# Fitting an antibody Fv to ribosomal protein bS18

A phenylalanine on a helix, with a tyrosine and a lysine about a turn away, is the landmark of this site on small ribosomal subunit protein bS18 from Candidatus Roizmanbacteria. Every structure and binding outcome here is computed rather than measured.

Target: MARGDYFKTHNIQPSYKDPEVLARFITPRGKIIPKDKSGLTAKNQRVVTQQIKYARFLNLLPYTSYQQEHLRHLRKSQVVV

Starting Fv: VH: QVQLVQSGAEVKKPGSSVKVSCKASGGSSDLGIVSWVRQAPGQGLEWMGWILPVVGKTNYAQKFQGRVIITADESSNTAYMELNSLKSEDTAVYYCAKLELIDDDDDDYGVVIVLDIWGQGTMVTVSS VL: DIVLTQTPLSLPVSLGDQASISCRSSQSLVDSYGNNSLHWYLQKPGQSPKLLIYKVSNRESGVPDRFSGSGSGTDFTLKISRVEAEDLGVYFCSQSLSPELITFGAGTKLELK

Modelled complex:
């Protein structure tokens, strides 16, 4: 069982450029793990949340089922694929 | 501050290829996400694609899919755009630009992207 | 396919004039969460484009407060309260709602009469 903030323990910063690390903080259904279960400091929880948003936007990490439906609707109306 | 310096102008024949380089220098930042945009003479801006080198992800505009190859060399902080099967319509100034993400803190869809820092442009002329 | 239509395509002005540039999107740029992913770039003569305004109304660092952006949905406006010589060039609106498709308006050339 890991103790303390993962990013402080490993002396790294949360970043969308490292989606495998961020994936530790997403459930298999795509939800972001809340602060009371993540073990992160408030600062790092906020940064992880932001960086997961960036990674999702770039299609590097999954959305939840509800968010995926919203994105399919928006992308269907604007994309020339 | 960070600057993007592009390779020099090129004159090419139809059917050939061109490879334009874009080196990030100044400051300590990595390449980040590099986007390519072109501008034909007297015309507007046309997005071609982007690369995120650290994870090896690319996105190409549909118009250029199959003709454009965007690559990067992280060790030299240099991105490349190669355009194949050149036609006279490909005569343009080619820009690289750093793509920046901005979020609004409200929701998971609140991210927008902008092209914040631009290279000086590379004129590519395609003529017979 | 999101088409951005700018009007006018050419805007002759005298220094000190107020200028107004319109950008109309073929589709709403507002999602269910209120995001407007519309931006303005300025390309001065002989230069690369530069980001001027992002997310409709937010001025980039170093952009004077005589520039203001407004609008929502499909209709957006860039205003210059008093045109200066350094403001001359081509203004582009741009949308980036999805990372797979970025589009630009055709541009509005702000030029002296």
């Amino acid at each position: 069982m890991a103790r303390g903030d993962y990013f402080k323990t490993h002396n790294i910063q949360p970043s969308y450029k490292d989606p495998e690390v961020l994936a530790r903080f997403i459930t298999p259904r795509g939800k972001i793990i809340p602060k009371d279960k993540s073990g992160l400091t408030a600062k790092n929880q906020r940064v992880v949340t932001q960086q997961i948003k960036y990674a999702r936007f770039l299609n590097l990490l999954p959305y939840t089922s509800y968010q995926q439906e919203h994105l399919r609707h928006l992308r269907k109306s604007q994309v020339v694929v | 501050q960070v600057q993007l310096v592009q390779s020099g102008a090129e004159v090419k024949k139809p059917g050939s290829s061109v490879k334009v380089s874009c080196k990030a220098s100044g400051g300590s930042s990595d390449l980040g996400i590099v986007s390519w945009v072109r501008q034909a003479p007297g015309q507007g801006l046309e997005w071609m694609g982007w690369i995120l080198p650290v994870v090896g992800k690319t996105n190409y505009a549909q118009k250029f899919q199959g003709r454009v190859i965007i690559t990067a060399d992280e060790s030299s902080n240099t991105a490349y755009m190669e355009l194949n099967s050149l036609k006279s319509e490909d005569t343009a100034v080619y820009y690289c630009a750093k793509l920046e993400l901005i979020d609004d803190d409200d929701d998971d869809y609140g991210v927008v992207i902008v092209l914040d820092i631009w290279g000086q442009g590379t004129m590519v002329t395609v003529s017979s | 396919d999101i088409v951005l239509t700018q009007t006018p395509l050419s805007l002759p002005v005298s220094l000190g004039d107020q200028a107004s540039i319109s950008c109309r999107s073929s589709q709403s740029l507002v999602d269910s969460y209120g995001n407007n992913s519309l931006h303005w770039y300025l390309q001065k003569p002989g230069q690369s484009p530069k980001l001027l305004i992002y997310k409709v109304s937010n001025r980039e660092s170093g952009v004077p407060d005589r520039f203001s952006g407004s609008g929502s949905g499909t209709d957006f406006t860039l205003k210059i309260s008093r045109v200066e010589a350094e403001d001359l060039g081509v203004y582009f609106c741009s949308q980036s709602l999805s990372p797979e498709l970025i589009t630009f308006g055709a541009g509005t050339k702000l030029e002296l009469k």

H: and L: mark the binder's heavy and light chains, each numbered sequentially. Residues without a prefix, such as that phenylalanine, F57, belong to the target.

## Step 1: H:V55L and H:Y109M

H:V55 in CDR-H2 rests on P19 and L60, and H:Y109 in CDR-H3 on Y63, Q67, H70 and L71. The pair is predicted to strengthen binding and becomes the current lead. Leucine keeps valine's partners, while methionine loses only L71. Longer reach or greater flexibility may improve the fit.

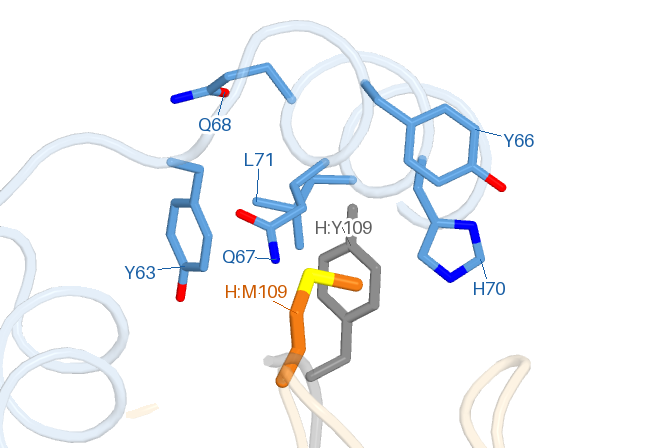
H:Y109M near Y63, Q67, H70 and L71, with the old side chain gray, the new one orange and target residues blue. In every panel, a dashed line is a polar contact in that particular model; only those that persist from model to model count as bonds in the text.

## Step 2: L:S32R and L:E60A

L:S32 in CDR-L1 grazes H70 and L74; L:E60 has no lasting contact. With these edits, the binder is expected to bind about as before, so the lead stays. Arginine hydrogen-bonds to H70, apparently for little return, and alanine finds no partner.

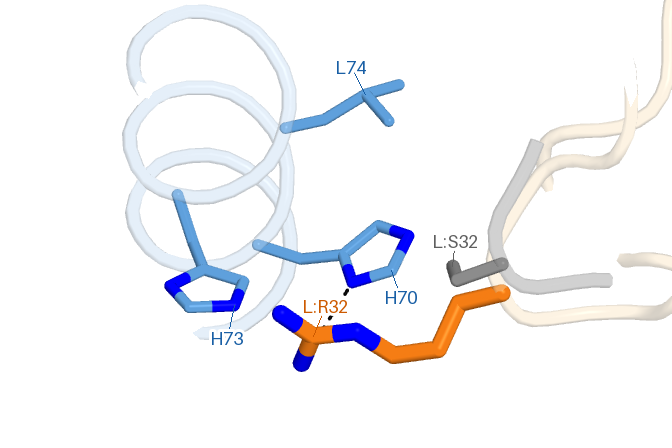
L:S32R near H70, H73 and L74.

## Step 3: H:D103F and H:D104E

In CDR-H3, H:D103 hydrogen-bonds to Q50 and leans on Y54, while H:D104 has a backbone hydrogen bond to K53. These edits greatly weaken the predicted interaction and are dropped. No reliable pose emerges, perhaps because phenylalanine cannot replace aspartate's polar bonding.

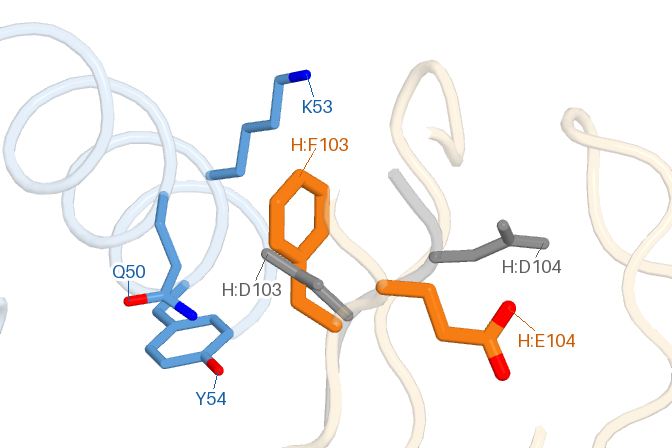
H:D103F and H:D104E near Q50, K53 and Y54.

## Step 4: H:V54S, H:I113M, L:S32R and L:N35L

H:V54 lies against K17 and H:I113 against F57; L:S32 grazes H70 and L74, and L:N35 has no partner. Predicted binding improves, and all four enter the lead. Serine only brushes K17, and neither light-chain residue holds a contact. Methionine stays on F57, now joined by H:L101, so better packing around that ring is a possible cause.

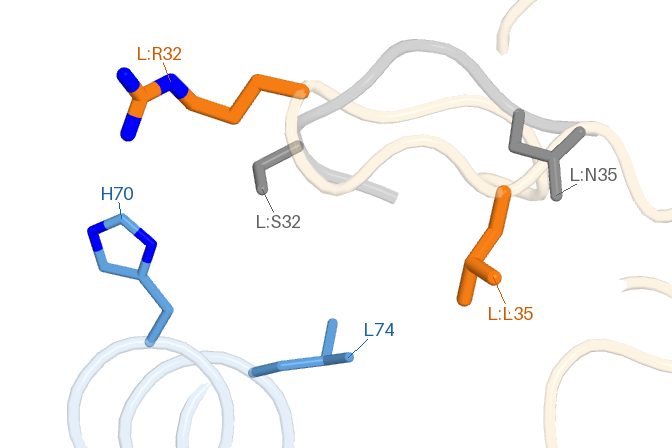
L:S32R and L:N35L near H70 and L74.

## Step 5: H:D30Y, H:G32E, H:I102F and H:D103F

In CDR-H1, H:D30 forms a salt bridge with K17, which H:G32 skims. H:I102 brushes Y54, and H:D103 engages Q50, Y54 and, through a salt bridge, K53. The predicted call is weaker binding than the current lead, which stands. In a different pose, H:E32 takes over K53 and Y54, H:F103 lies on I32, T49, K53 and R56, and the other new rings find no partner. Removing the aspartates probably unseats the original arrangement.

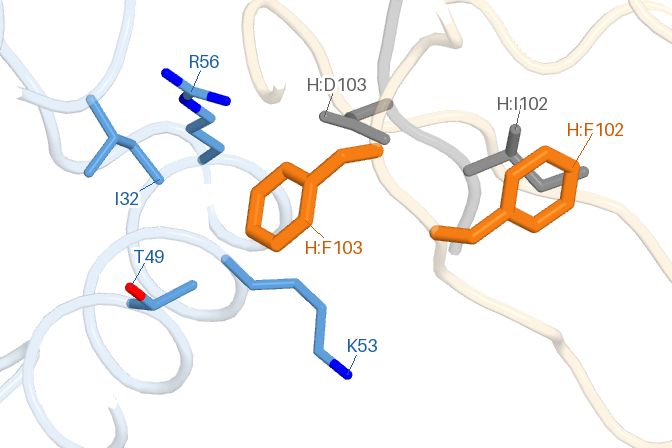
H:D103F and H:I102F near I32, T49, K53 and R56, with the old binder laid onto the new pose.

## Step 6: H:D106S and H:D108Y

H:D106 makes no steady contact, and H:D108 lightly touches K53 and Q67. With these edits, the modelled complex is less stable, so neither is kept. The pose changes, with tyrosine on R29 and K31 and serine unengaged. The ring may be too bulky for the original position.

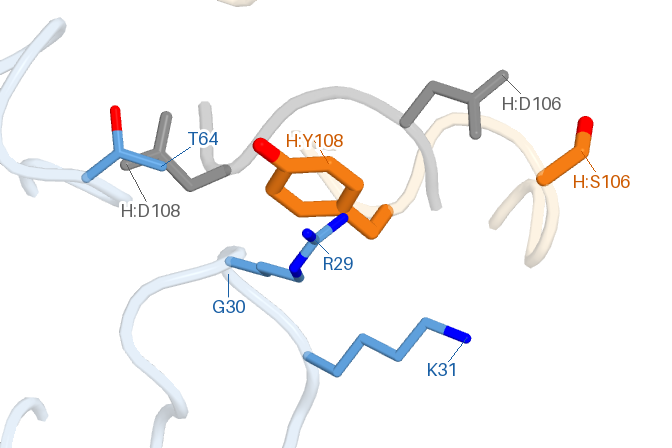
H:D108Y and H:D106S near R29, K31 and T64, with the old binder laid onto the new pose.

## Step 7: H:I33E and H:D104S

H:I33 sits against Y16 and L58, and H:D104 makes its backbone bond to K53. The pair weakens predicted binding and is discarded. Glutamate hydrogen-bonds to Y16 but leaves L58, H:L52 loses Y16, and serine lets go of K53. A charge probably suits this hydrophobic patch poorly.

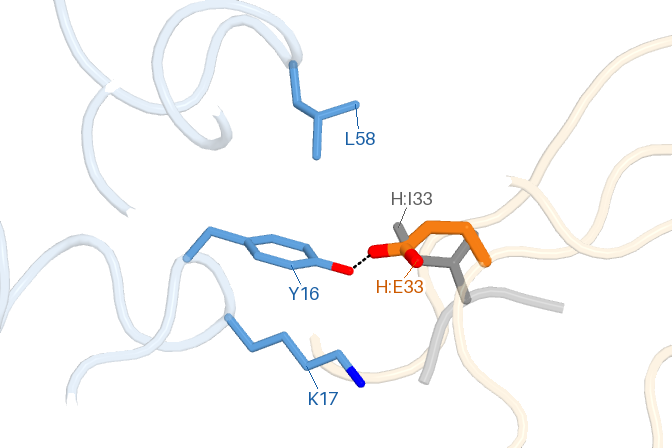
H:I33E near Y16, K17 and L58.

## Step 8: H:D30Q and H:W50F

H:D30 pairs with K17, and H:W50 in CDR-H2 covers L58. Once edited, the binder is predicted to hold more loosely, so the lead stays. Neutral glutamine only grazes K17, the smaller ring scarcely reaches L58, and H:I33 loses L58 too. Both charge and bulk may matter.

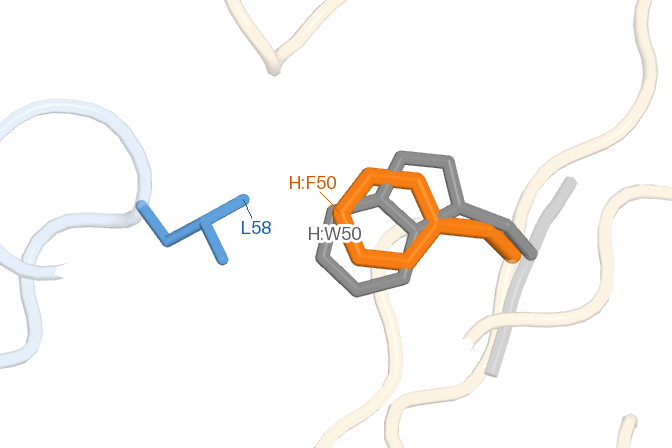
H:W50F beside L58.

## Step 9: H:G32Y, H:L55F and H:M109S

H:G32 skims K17, H:L55 rests on P19 and L60, and H:M109 on Y63 and Q67. This set weakens the modelled interaction and is rejected. The pose shifts: phenylalanine meets K17, P19 and L74, serine bonds to K53, and tyrosine finds nothing. A backbone bond to K53 passes from H:D107 to H:D106. Losing methionine's packing and the H:D30 salt bridge plausibly accounts for the cost.

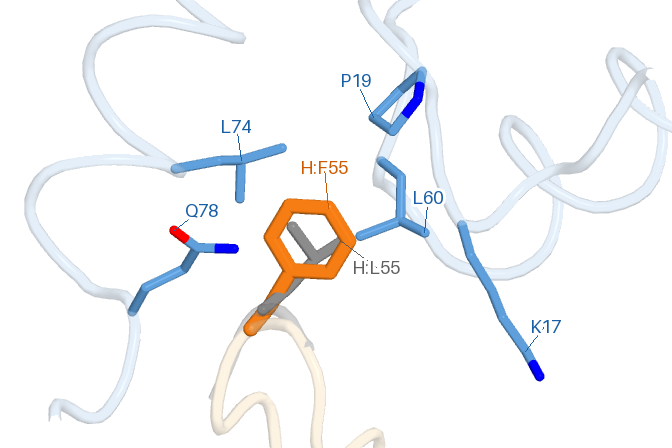
H:L55F near K17, P19, L60 and L74, with the old binder laid onto the new pose.

## Step 10: H:D30Y and H:K57I

H:D30 pairs with K17, while H:K57 in CDR-H2 lies along L60. Predicted binding suffers badly, and the lead is retained. The binder docks differently, with isoleucine on Y16 and L58 and tyrosine just reaching Y54. Again, the lost salt bridge may contribute.

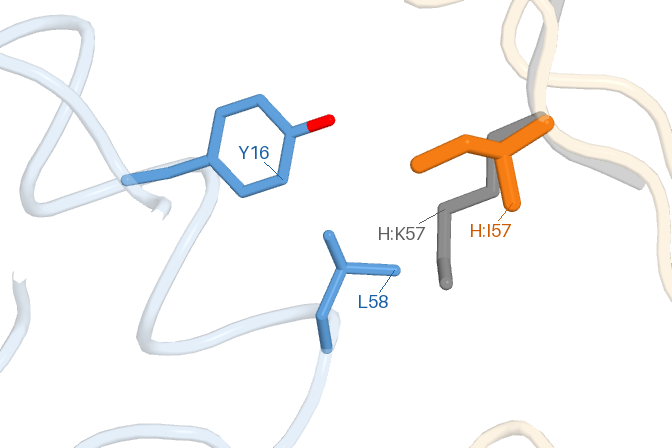
H:K57I near Y16 and L58, with the old binder laid onto the new pose.

## Step 11: H:G110Q, L:P99F and L:E100Q

H:G110 brushes K53; in CDR-L3, L:P99 sits on F57 and L:E100 hydrogen-bonds to N59. The computed verdict is far weaker binding, so all are dropped. The complex has no dependable pose. Replacing glycine and proline could reshape both loops, though that is conjecture.

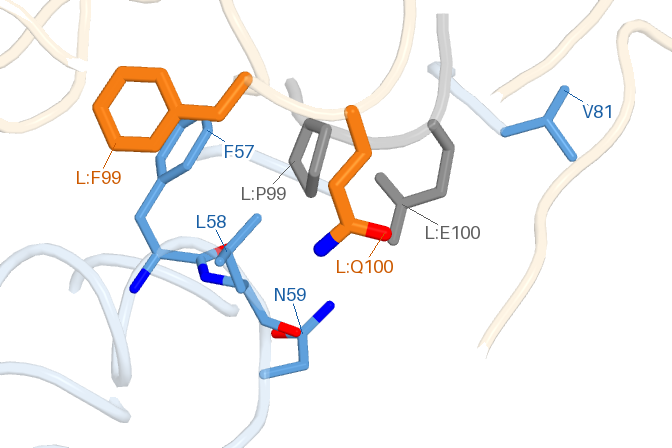
L:P99F and L:E100Q near F57, L58 and N59, with the variant laid onto the earlier pose.

## Step 12: H:S54T, H:L55F and H:D103P

H:S54 grazes K17, H:L55 covers P19 and L60, and H:D103 engages Q50, K53 and Y54. This complex is expected to be much less stable, and the lead stands. In a shifted pose, threonine and phenylalanine add packing on K17. Proline still touches Q50 and Y54, but the hydrogen bond and salt bridge vanish, as does H:D104's bond to K53. The extra packing seems poor compensation.

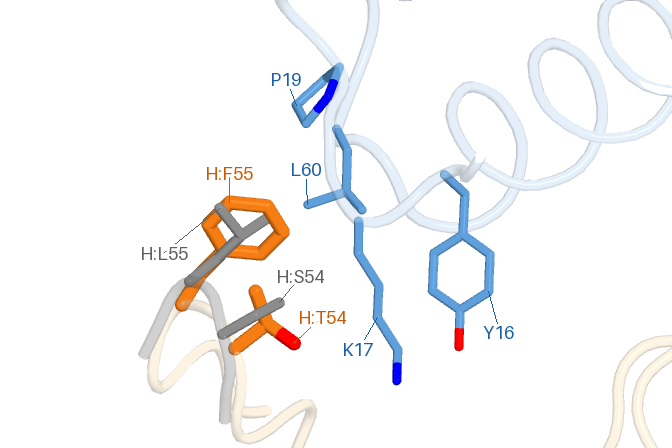
H:L55F and H:S54T near Y16, K17, P19 and L60.

## Step 13: H:D103H and L:L97K

H:D103 holds Q50, K53 and Y54, while L:L97 skims F57 and Q78. The pair sharply weakens predicted binding and is discarded. No pose is trustworthy. Histidine offers hydrogen bonding but no negative charge, suggesting that polarity alone is insufficient, although the added lysine could also be responsible.

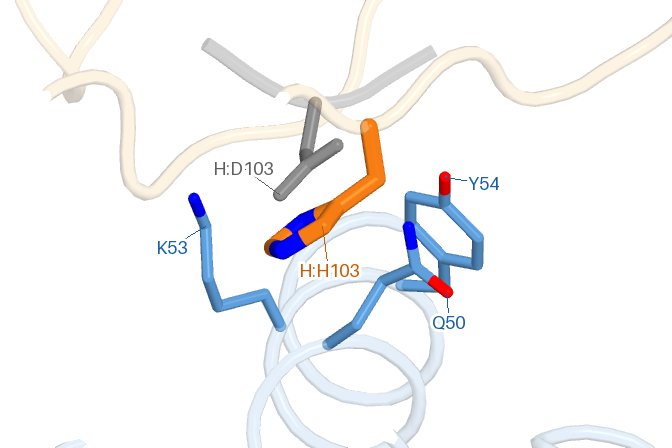
H:D103H near Q50, K53 and Y54, with the variant laid onto the earlier pose.

## Step 14: H:K57R and L:Y33F

H:K57 lies on L60, and L:Y33 on H70. The edited binder is predicted to bind much as before, so the lead stays. Arginine keeps L60 and bonds to the backbone of L58 and N59, and L:P99 gains L58, but phenylalanine leaves H70. Gains and losses may cancel.

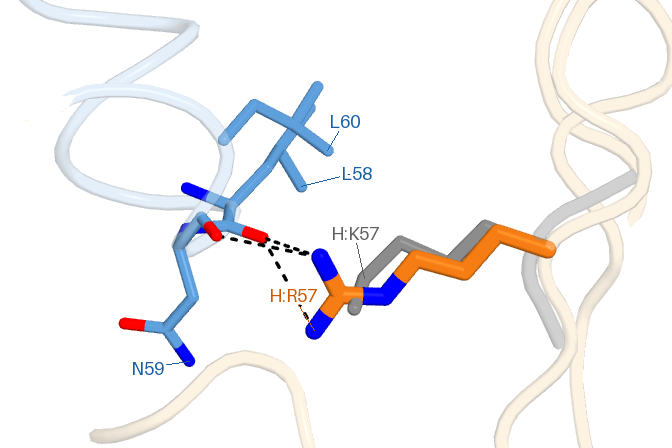
H:K57R near L58, N59 and L60.

## Step 15: H:S28N and H:P53A

Neither H:S28 in CDR-H1 nor H:P53 in CDR-H2 steadily touches the target. These edits strengthen the predicted interaction and join the lead. The new residues make no contact either, yet H:S54 settles on K17, H:M109 on H70, and H:G110 gains a backbone bond to K53. The effect is presumably indirect, through loop shape.

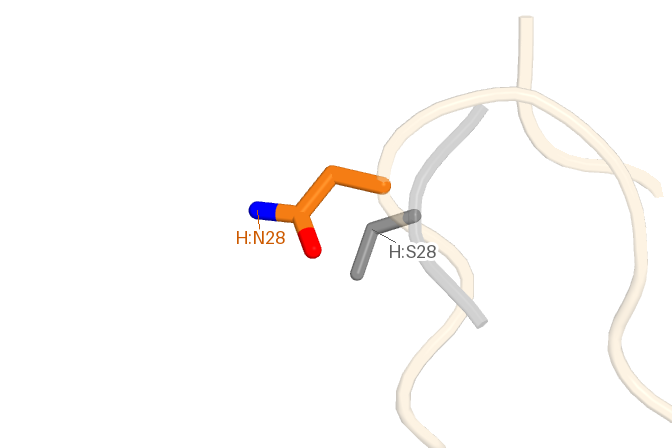
H:S28N, with no target residue close enough to draw.

## Step 16: H:K57Y and H:D108L

H:K57 rests on L60, and H:D108 now hydrogen-bonds to Q67. Modelled binding suffers severely, and both edits are dropped. No credible pose remains. Leucine cannot bond to Q67 as aspartate does, but the tyrosine may share the blame.

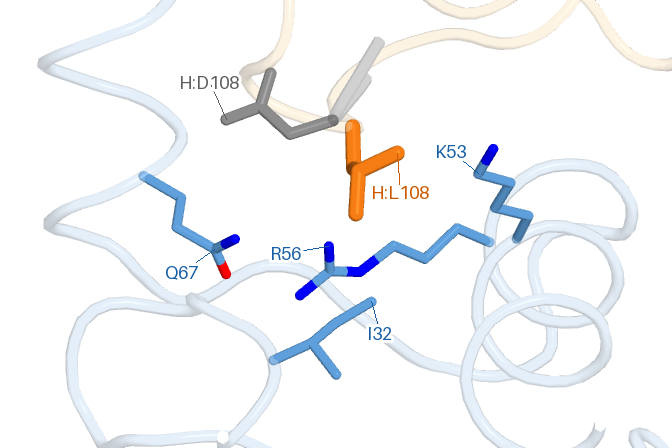
H:D108L near K53, R56 and Q67.

## Step 17: H:D106S, L:D31W and L:I102L

None of the three original residues has a lasting contact. The prediction is improved binding, and this becomes the current lead. Tryptophan reaches from CDR-L1 onto F57, L71 and L74, and L:S98 gains R75, although H:S54 releases K17 and H:G110 loses its bond to K53. The other new residues stay unengaged, so covering that hydrophobic surface is the likeliest benefit, though it is not tested alone.

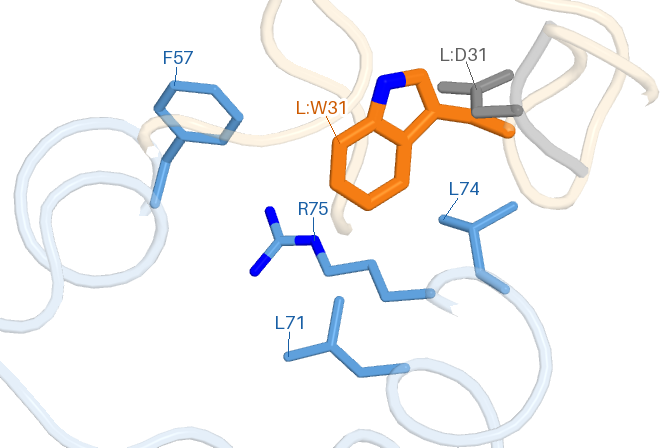
L:D31W near F57, L71, L74 and R75.

## Step 18: H:I33Y, H:D108W, L:S98E and L:P99F

H:I33 touches Y16 and L58, H:D108 bonds to Q67, L:S98 meets R75, and L:P99 sits on F57. With these edits, the complex is predicted to be far less stable, so the lead stands. The pose is unresolved; large rings may crowd positions already filled.

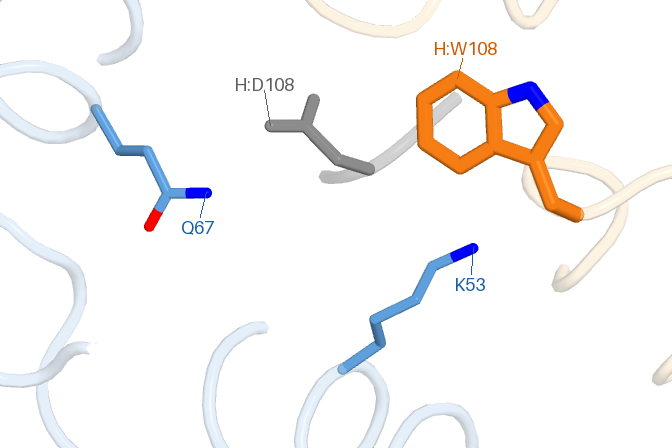
H:D108W near K53 and Q67, with the variant laid onto the earlier pose.

## What the target wants

The best design comes from step 17 and carries the edits of steps 1, 4, 15 and 17. It is predicted to bind far better than the start, with a confidently modelled interface.

Final Fv: VH: QVQLVQSGAEVKKPGSSVKVSCKASGGNSDLGIVSWVRQAPGQGLEWMGWILASLGKTNYAQKFQGRVIITADESSNTAYMELNSLKSEDTAVYYCAKLELIDDDSDDMGVVMVLDIWGQGTMVTVSS VL: DIVLTQTPLSLPVSLGDQASISCRSSQSLVWRYGLNSLHWYLQKPGQSPKLLIYKVSNRESGVPDRFSGSGSGTDFTLKISRVEAEDLGVYFCSQSLSPELLTFGAGTKLELK

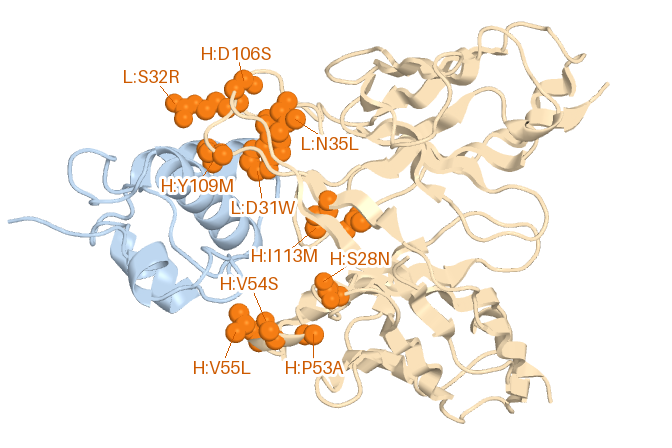
The final complex, with the target pale blue, the binder pale orange and side chains that differ from the start as orange spheres.

The predictions favor hydrophobic cover around F57, supplied by H:L101, H:V111, H:M113, L:P99 and the large ring of L:W31. H:I33, H:W50 and H:L52 cover Y16 and L58, while aliphatic side chains suit H:55, against P19 and L60, and H:109, against Y63, Q67, H70 and L71.

Around that packing, they favor acidic partners: H:D30 for K17, H:D103 for K53, Q50 and Y54, H:D108 for Q67, and L:E100 for N59. A long basic side chain fits H:57.

Edits always come in groups, so individual blame is uncertain. Still, the predictions argue against replacing those acids, putting a charge at H:33, shrinking H:W50, or adding aromatic rings at H:55 or L:99.